Interviewer: The target is a cAMP-binding domain of CRP or of a regulatory subunit of cAMP-dependent protein kinases, from Sphingobacteriaceae.

Target sequence: MKQTYHTPASAFVPLLFYWTHYCPLDVSHHEWLHIHGKELTAKRGTRLFEPGDRGDYVYFVCDGLLATAWWDAEGNRRIDRFLPPLHSALTRNNLYTHRQVDYEVVALRKSVLICIPANALKAYKETCTEANTLVHVMEQKKLKQYRKKSRLMLIKHEIARYRAFATDDYMKSMRLLTFQEEQADYLGISRRTIARAMEQL

Starting minibinder: MKVRRALRKLWFNVGLLVGDEVDIDVEEAVEVKQSLAGDDDEKAVEAAMEYLDEHVGIEDLSDEFKYYARELLKWFLSR

Folding the sequences together gives this model.
Amino acid sequence: MKQTYHTPASAFVPLLFYWTHYCPLDVSHHEWLHIHGKELTAKRGTRLFEPGDRGDYVYFVCDGLLATAWWDAEGNRRIDRFLPPLHSALTRNNLYTHRQVDYEVVALRKSVLICIPANALKAYKETCTEANTLVHVMEQKKLKQYRKKSRLMLIKHEIARYRAFATDDYMKSMRLLTFQEEQADYLGISRRTIARAMEQL
Amino acid sequence: MKVRRALRKLWFNVGLLVGDEVDIDVEEAVEVKQSLAGDDDEKAVEAAMEYLDEHVGIEDLSDEFKYYARELLKWFLSR
């Protein structure tokens, strides 16, 4: 039976809050995290990653708001995922490839993050069950986000699409944390459409 | 304002972890407990933990979950 280990308040607390929800941790997990995790504060508008950058990381959000974003053929910003606290972004397609993702990671607000080198996490998960659990639940959260967005984007009527976004159990939290211009980039609709949809809610 | 902001962040994070099983009205939780705590950090922590026990709807929250929920609120208050 693993002994529970407690640490003082720090930027690691949000990650530990997330991780310990899924499995118990001991001192070795805390030591690993302090060795390999780096607290990072990002100003609003910071582009934490774009394709071609040197090095690959997992960015775990402790406070603030990140997004994964790209630019469509018409030059409009598109947001794939909002990343509020307890969400994360990996800058390559998976831990087993060197191919980087094709989107930017940006801070939509001043944010506090834990930054972990992708290769350190890959190595740890291969020898530590609890690290493998962490990677698994982080990827499941990403899958949930994409599944929900995929269903939203199939709704052709833009007002109905916004209402589904605004009332979904998970997405209603994203609506409360984001500006309408960001929601427009996320859903591929105009701010005027959002205003009309809000009148009918 | 410091306490209200921290409580909102706590309840959002709790809701993200347990939201598949319970809904949390973040603004209601903030409003009730901020009025009890004022700007006293220790009272805010105590009020939040009481609300968690009373209103989240998970009858057997683990000691570890409660510990890290408390530490998370302390972290938000320290910022």

Designer: All structures and binding effects here are model predictions, not experimental findings.

Interviewer: The first variant makes binder swaps L16R and L72F. L16, in helix 1, touches target H87, while L72, in helix 4, meets target V13, P14 and F17. What would you expect?

Designer: Weaker binding, likely, so the start remains the incumbent. R16 reaches target Y170 and hydrogen-bonds to S173, while F72 trades target V13 for L86. The ring may fit less well than leucine, but either swap could be responsible.

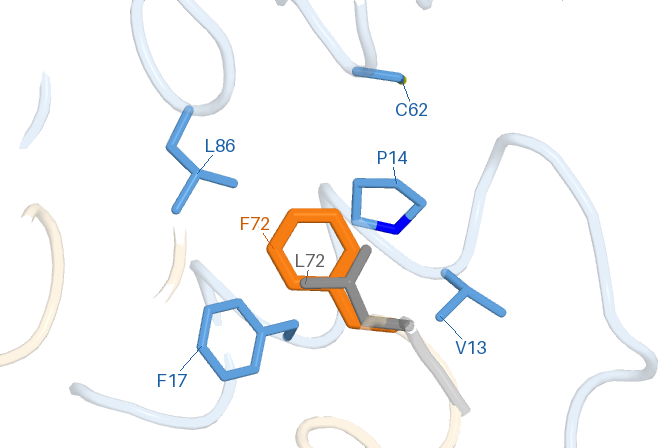
Binder swap L72F near target V13, P14, F17 and L86, with the old side chain gray, the new one orange and target residues blue. Only one of the repeated predictions is pictured each time, with dashes for its possible hydrogen bonds; the discussion ignores those that don't recur across predictions.

Interviewer: Take L16F with V18L, whose valine only grazes target H21. Gain, loss or neutral?

Designer: A predicted gain, and the new incumbent. F16 spreads across target P84, H87, Y170, S173, M174 and L177, and its backbone hydrogen-bonds to K141. L18 still only grazes target H21. Covering that largely nonpolar patch may help, though the swaps aren't separated.

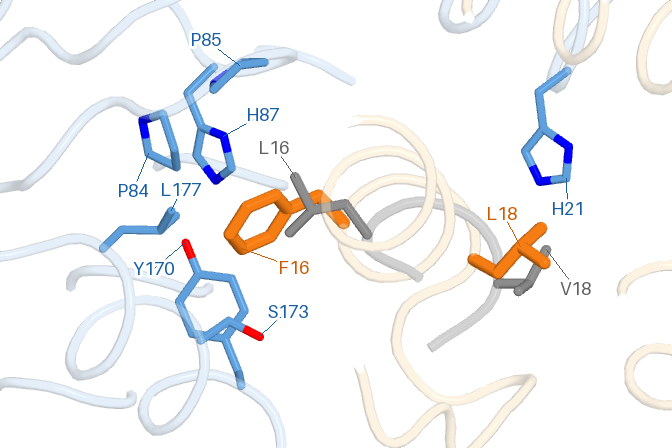
L16F and V18L with target H21, P84, H87, Y170 and L177.

Interviewer: Does F16L, taking the ring off that patch, with L72Y beside target V13, P14 and F17, strengthen or weaken the complex?

Designer: It weakens it in the prediction. L16 keeps target P84, Y170 and the K141 bond. Y72 bonds to the target's C62 backbone but, like F72, leaves V13, hinting that rings suit this position poorly.

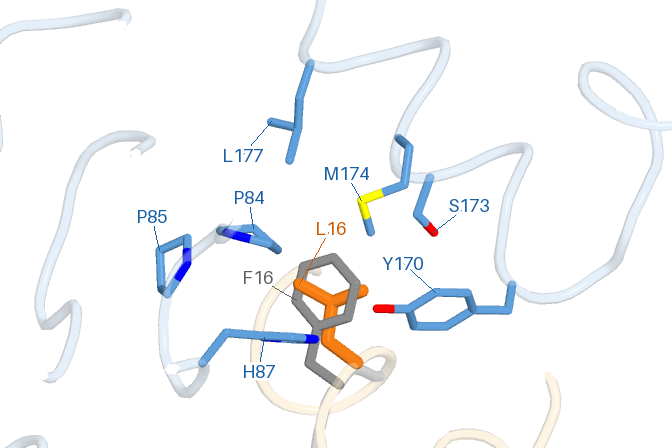
F16L with target P84, H87, Y170 and M174.

Interviewer: How do N13T and L61K affect recognition? N13, in helix 1, touches target L86, and loop residue L61 has no lasting contact.

Designer: Predicted recognition improves, and both swaps carry forward. T13 touches target F17 as well as L86, so its methyl group may suit these greasy neighbours. K61 makes no lasting contact, though it could help indirectly.

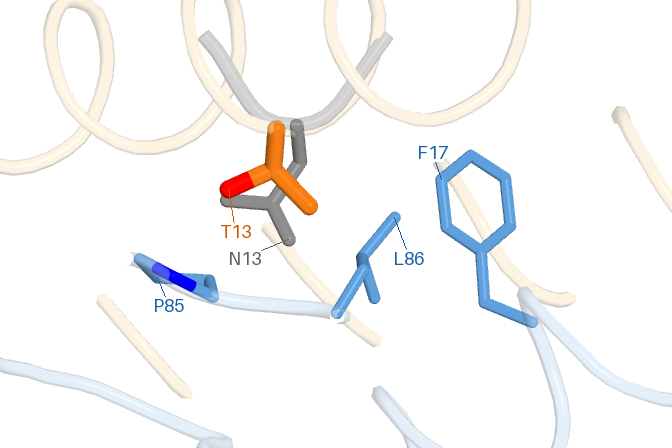
N13T with target F17, P85 and L86.

Interviewer: Is F12L with F16L a better binder than the incumbent? F12 lies against target S173, L176 and L177, beside F16's patch.

Designer: No, it's predicted to be far poorer. L12 keeps the same partners, while L16 loses target M174 and L177. Shrinking neighbouring rings together may leave that surface too thinly covered.

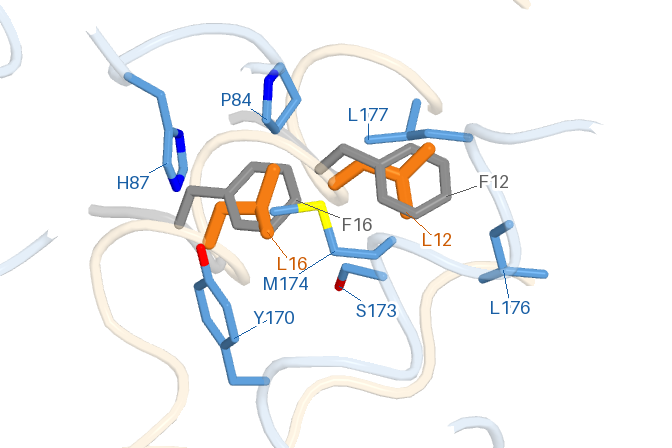
F12L and F16L with target S173, M174, L176 and L177.

Interviewer: What would you expect from F16L with E64Q? E64, in helix 4, rests on target T20.

Designer: Weaker binding, likely. Q64 adds a hydrogen bond to the target's L25 backbone, but L16's side chain retains only target P84 and H87. That lost coverage may outweigh the bond.

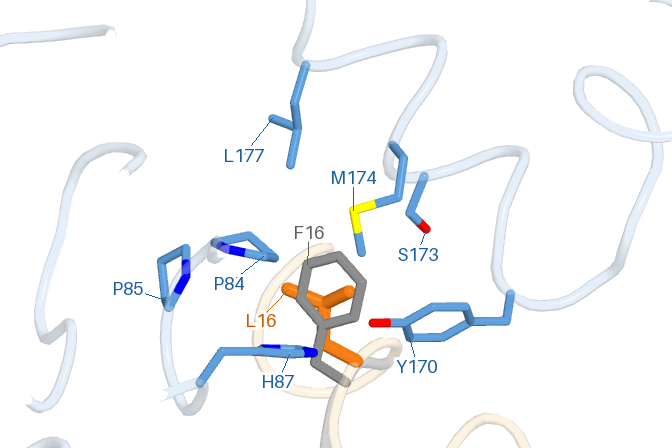
F16L with target P84, H87, Y170 and L177.

Interviewer: How would you label F16L with E64N and R79A? Besides the ring's patch and target T20, this involves R79's salt bridge to target D63.

Designer: A predicted loss. L16's side chain meets only target P84, the shorter N64 hardly reaches T20, and A79 cannot form the bridge. Binder D20 also loses its bridge to target K144, so there are several plausible causes.

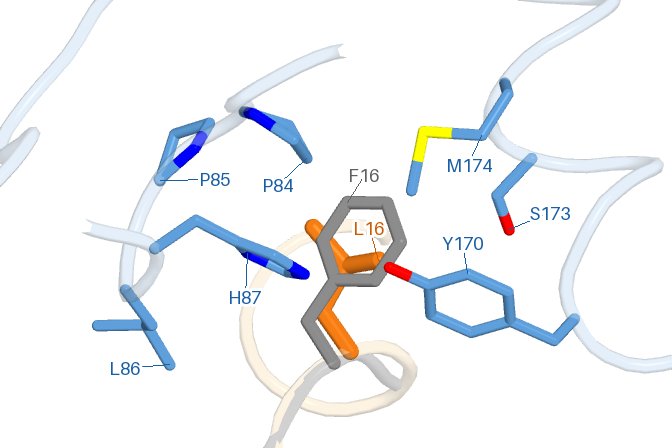
F16L with target P84, H87, Y170 and M174.

Interviewer: Binder L17 nestles among target F17, Y18, H21 and L86, and F76, in helix 4, touches target D63. Do L17M and F76M strengthen or weaken the complex?

Designer: They weaken the modelled complex greatly, leaving the incumbent in place. M17 keeps the same neighbours, and M76 lets go of target D63. Flexible methionine may fill the site less snugly than leucine, but the contacts hardly explain such a drop.

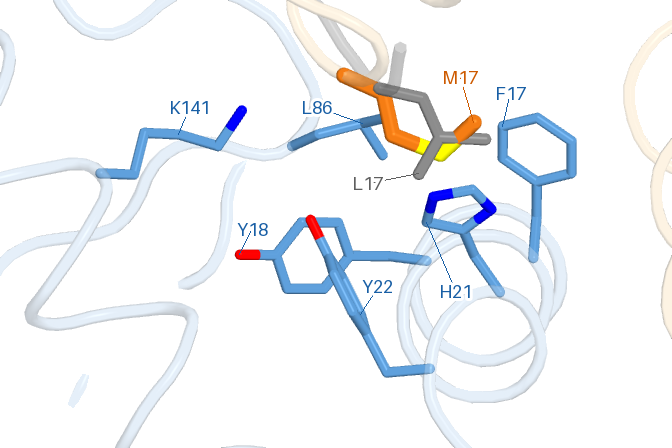
L17M with target F17, Y18, H21 and L86.

Interviewer: What happens to recognition when F16L comes with W11F and K66R? Neither W11, in helix 1, nor K66, in helix 4, holds a target contact.

Designer: Predicted recognition improves, making this the incumbent. F11 and R66 stay off the target, and L16 keeps just target P84 and the K141 bond. Binder L17 gains target Y22, and E64 bonds to the L25 backbone, but losing variants show those contacts too. The gain is unexplained, perhaps an effect within the binder. Evidently the ring at 16 is dispensable here.

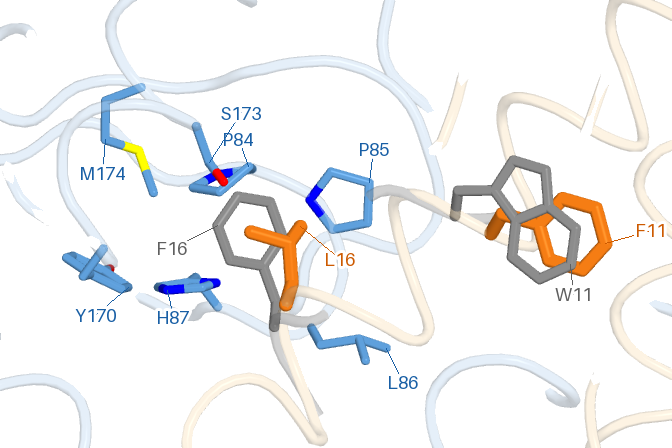
F16L and W11F with target P84, H87 and Y170.

Interviewer: Is F12L with F65L a better binder? F12 now touches target S173 and L177, and F65, in helix 4, covers target F17, T20 and H21.

Designer: No, they're predicted to be on par, so the incumbent stays. L12 meets target L176 and L177, and L65 keeps the ring's partners. Leucine seems to supply enough nonpolar bulk, so the earlier drop with F12L and F16L apparently depends on context.

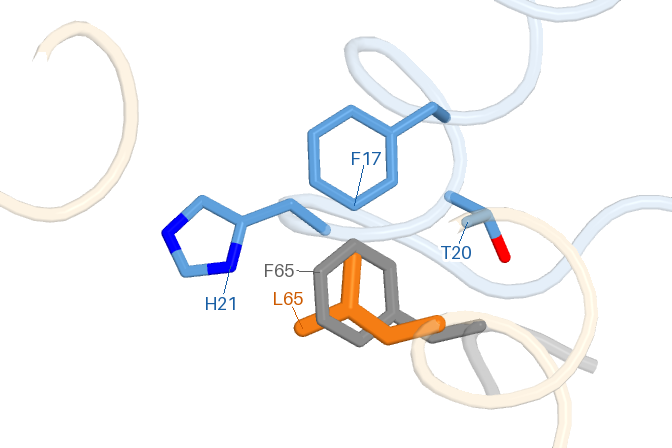
F65L with target F17, T20 and H21.

Interviewer: What would you expect from T13L, L17T and F65V? T13 touches target L86, while L17 and F65 both meet target F17 and H21.

Designer: Much weaker binding, likely. L13 adds target P85, but T17 loses Y18, Y22 and L86, and V65 loses F17. These short, branched side chains probably leave gaps around the target's aromatic cluster.

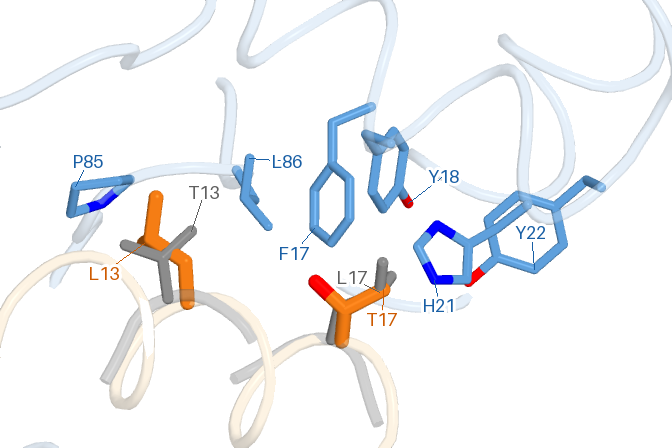
L17T and T13L with target F17, Y18, Y22 and L86.

Interviewer: Label L18W, E64Y and F76D. L18 touches target H21, E64 meets T20 and bonds to the L25 backbone, and F76 touches D63.

Designer: A large predicted loss. W18 still meets target H21, while Y64 touches Y5 and L25 without the bond. D76 loses contact, and its negative charge may be repelled by target D63.

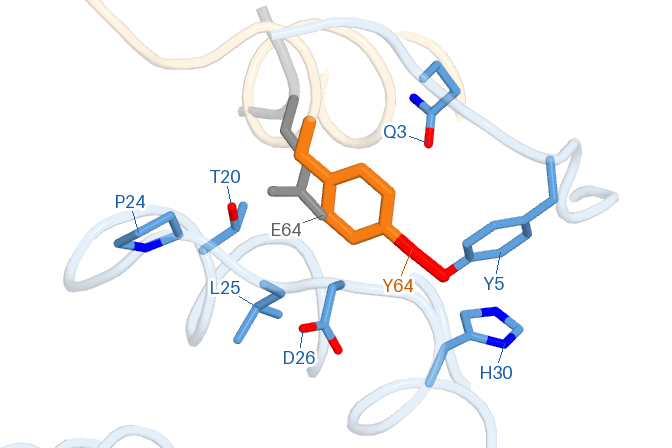
E64Y with target Y5, T20 and L25.

Interviewer: Do E64Q, Y67F and F76M strengthen or weaken the complex? E64 and F76 start from those same contacts, and Y67, in helix 4, hydrogen-bonds to target H6.

Designer: Neither, by prediction, so nothing carries forward. Q64 preserves glutamate's contacts, suggesting the charge is optional. F67 shifts to target Y5, and M76 leaves D63. Tolerance of F76M here casts suspicion on L17M in their earlier pairing, though the background differs.

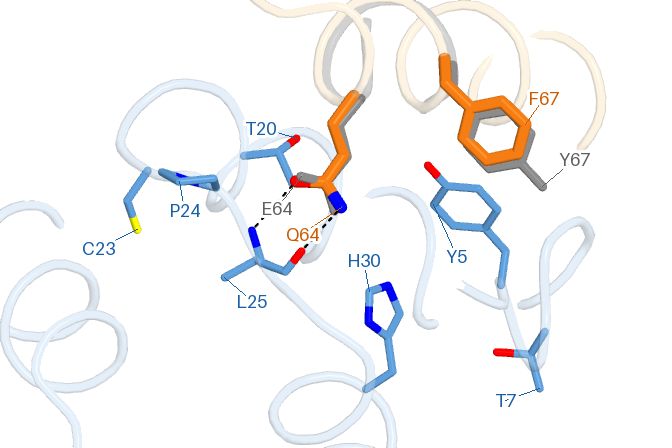
E64Q and Y67F with target Y5, T20 and L25.

Interviewer: How is recognition affected by E71L and F76R? These helix 4 residues touch target V13 and D63, respectively.

Designer: Predicted recognition suffers greatly. L71 adds target A9, and R76 forms a salt bridge with D63 and bonds to the C62 backbone. Those contacts don't explain the drop. Partly burying a charge at 76 may be costly, or E71 may matter.

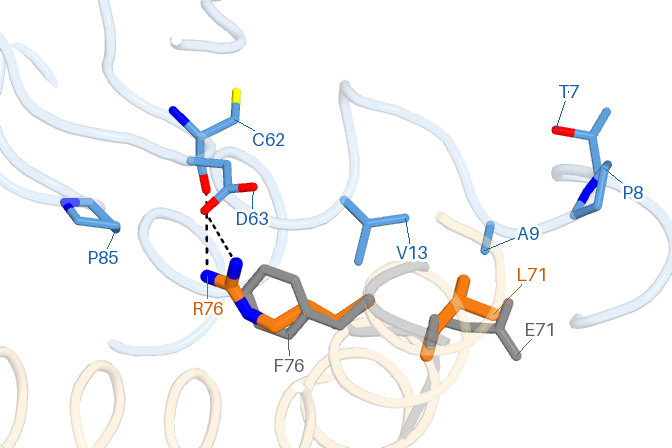
E71L and F76R with target A9, V13, C62 and D63.

Interviewer: Do L17K, D20E and R79Q make a better binder? L17 sits in the target's aromatic cluster, while D20 and R79 form salt bridges with target K144 and D63.

Designer: No, a poorer one is predicted. K17 keeps leucine's neighbours and hydrogen-bonds to target Y22, E20 retains its bridge, and Q79 only brushes target D63 and V112. A charge among aromatic rings, or the lost bridge, could be the cost.

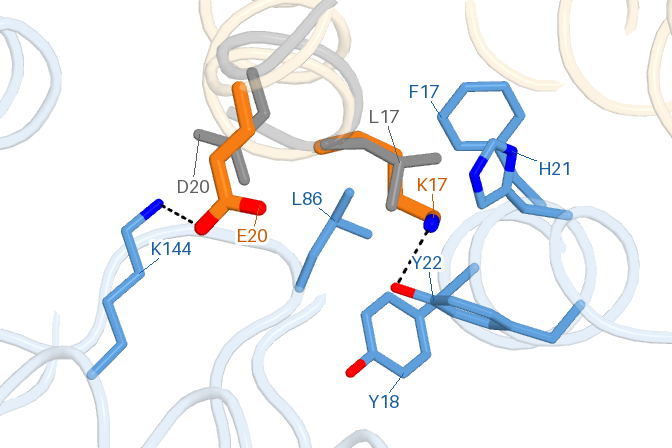
L17K and D20E with target F17, Y18, Y22 and K144.

Interviewer: What would you expect from L16T and E64R? L16 holds target P84 and K141, and E64 holds T20 and L25.

Designer: Weaker binding, likely. T16 only skims the target. R64 leaves target L25 for P24 and a bond to the T20 backbone, while binder F65 loses target T20 and H21. Both positions may fit less well.

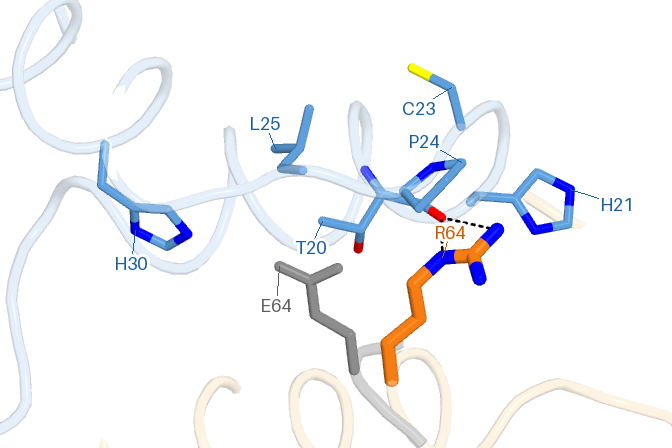
E64R with target T20, H21, P24 and L25.

Interviewer: Which design comes out best overall?

Designer: The incumbent carrying W11F, N13T, V18L, L61K and K66R, with leucine restored at 16. It is predicted to bind far better than the start, with a confidently modelled interface.

Its sequence: MKVRRALRKLFFTVGLLLGDEVDIDVEEAVEVKQSLAGDDDEKAVEAAMEYLDEHVGIEDKSDEFRYYARELLKWFLSR

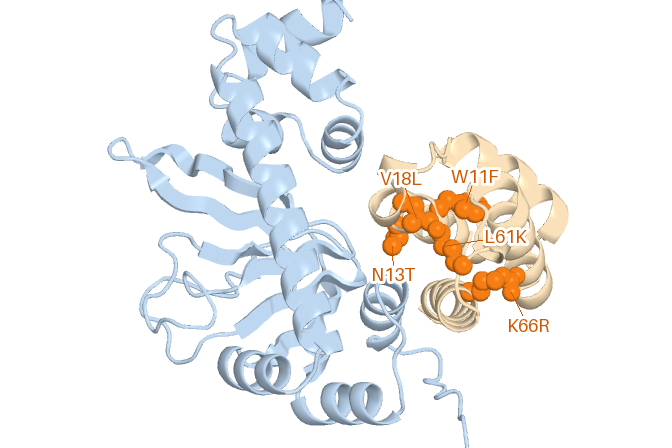
The final complex, with the target pale blue, the binder pale orange and side chains differing from the start as orange spheres.

Interviewer: What does this target want from a binder?

Designer: The predictions favor nonpolar coverage of target V13, P14, F17, Y18, H21 and L86 by binder helices 1 and 4. That means leucine at binder positions 17 and 72, threonine at 13, and phenylalanine or leucine at 65. Positions 12 and 16 accept either of those last two, depending on context. Binder Y68 and W75 make broad contacts, though neither is ever swapped.

Around that core, the predictions favor glutamate or glutamine at 64 for the target's L25 backbone, binder K9 and R79 facing target D63, and binder D20 facing target K144. They disfavor charged residues at 76, rings at 72, and shorter, charged or more flexible replacements at 17. Every swap comes with others, so these preferences are inferences, and an added hydrogen bond or salt bridge does not by itself signal better predicted binding.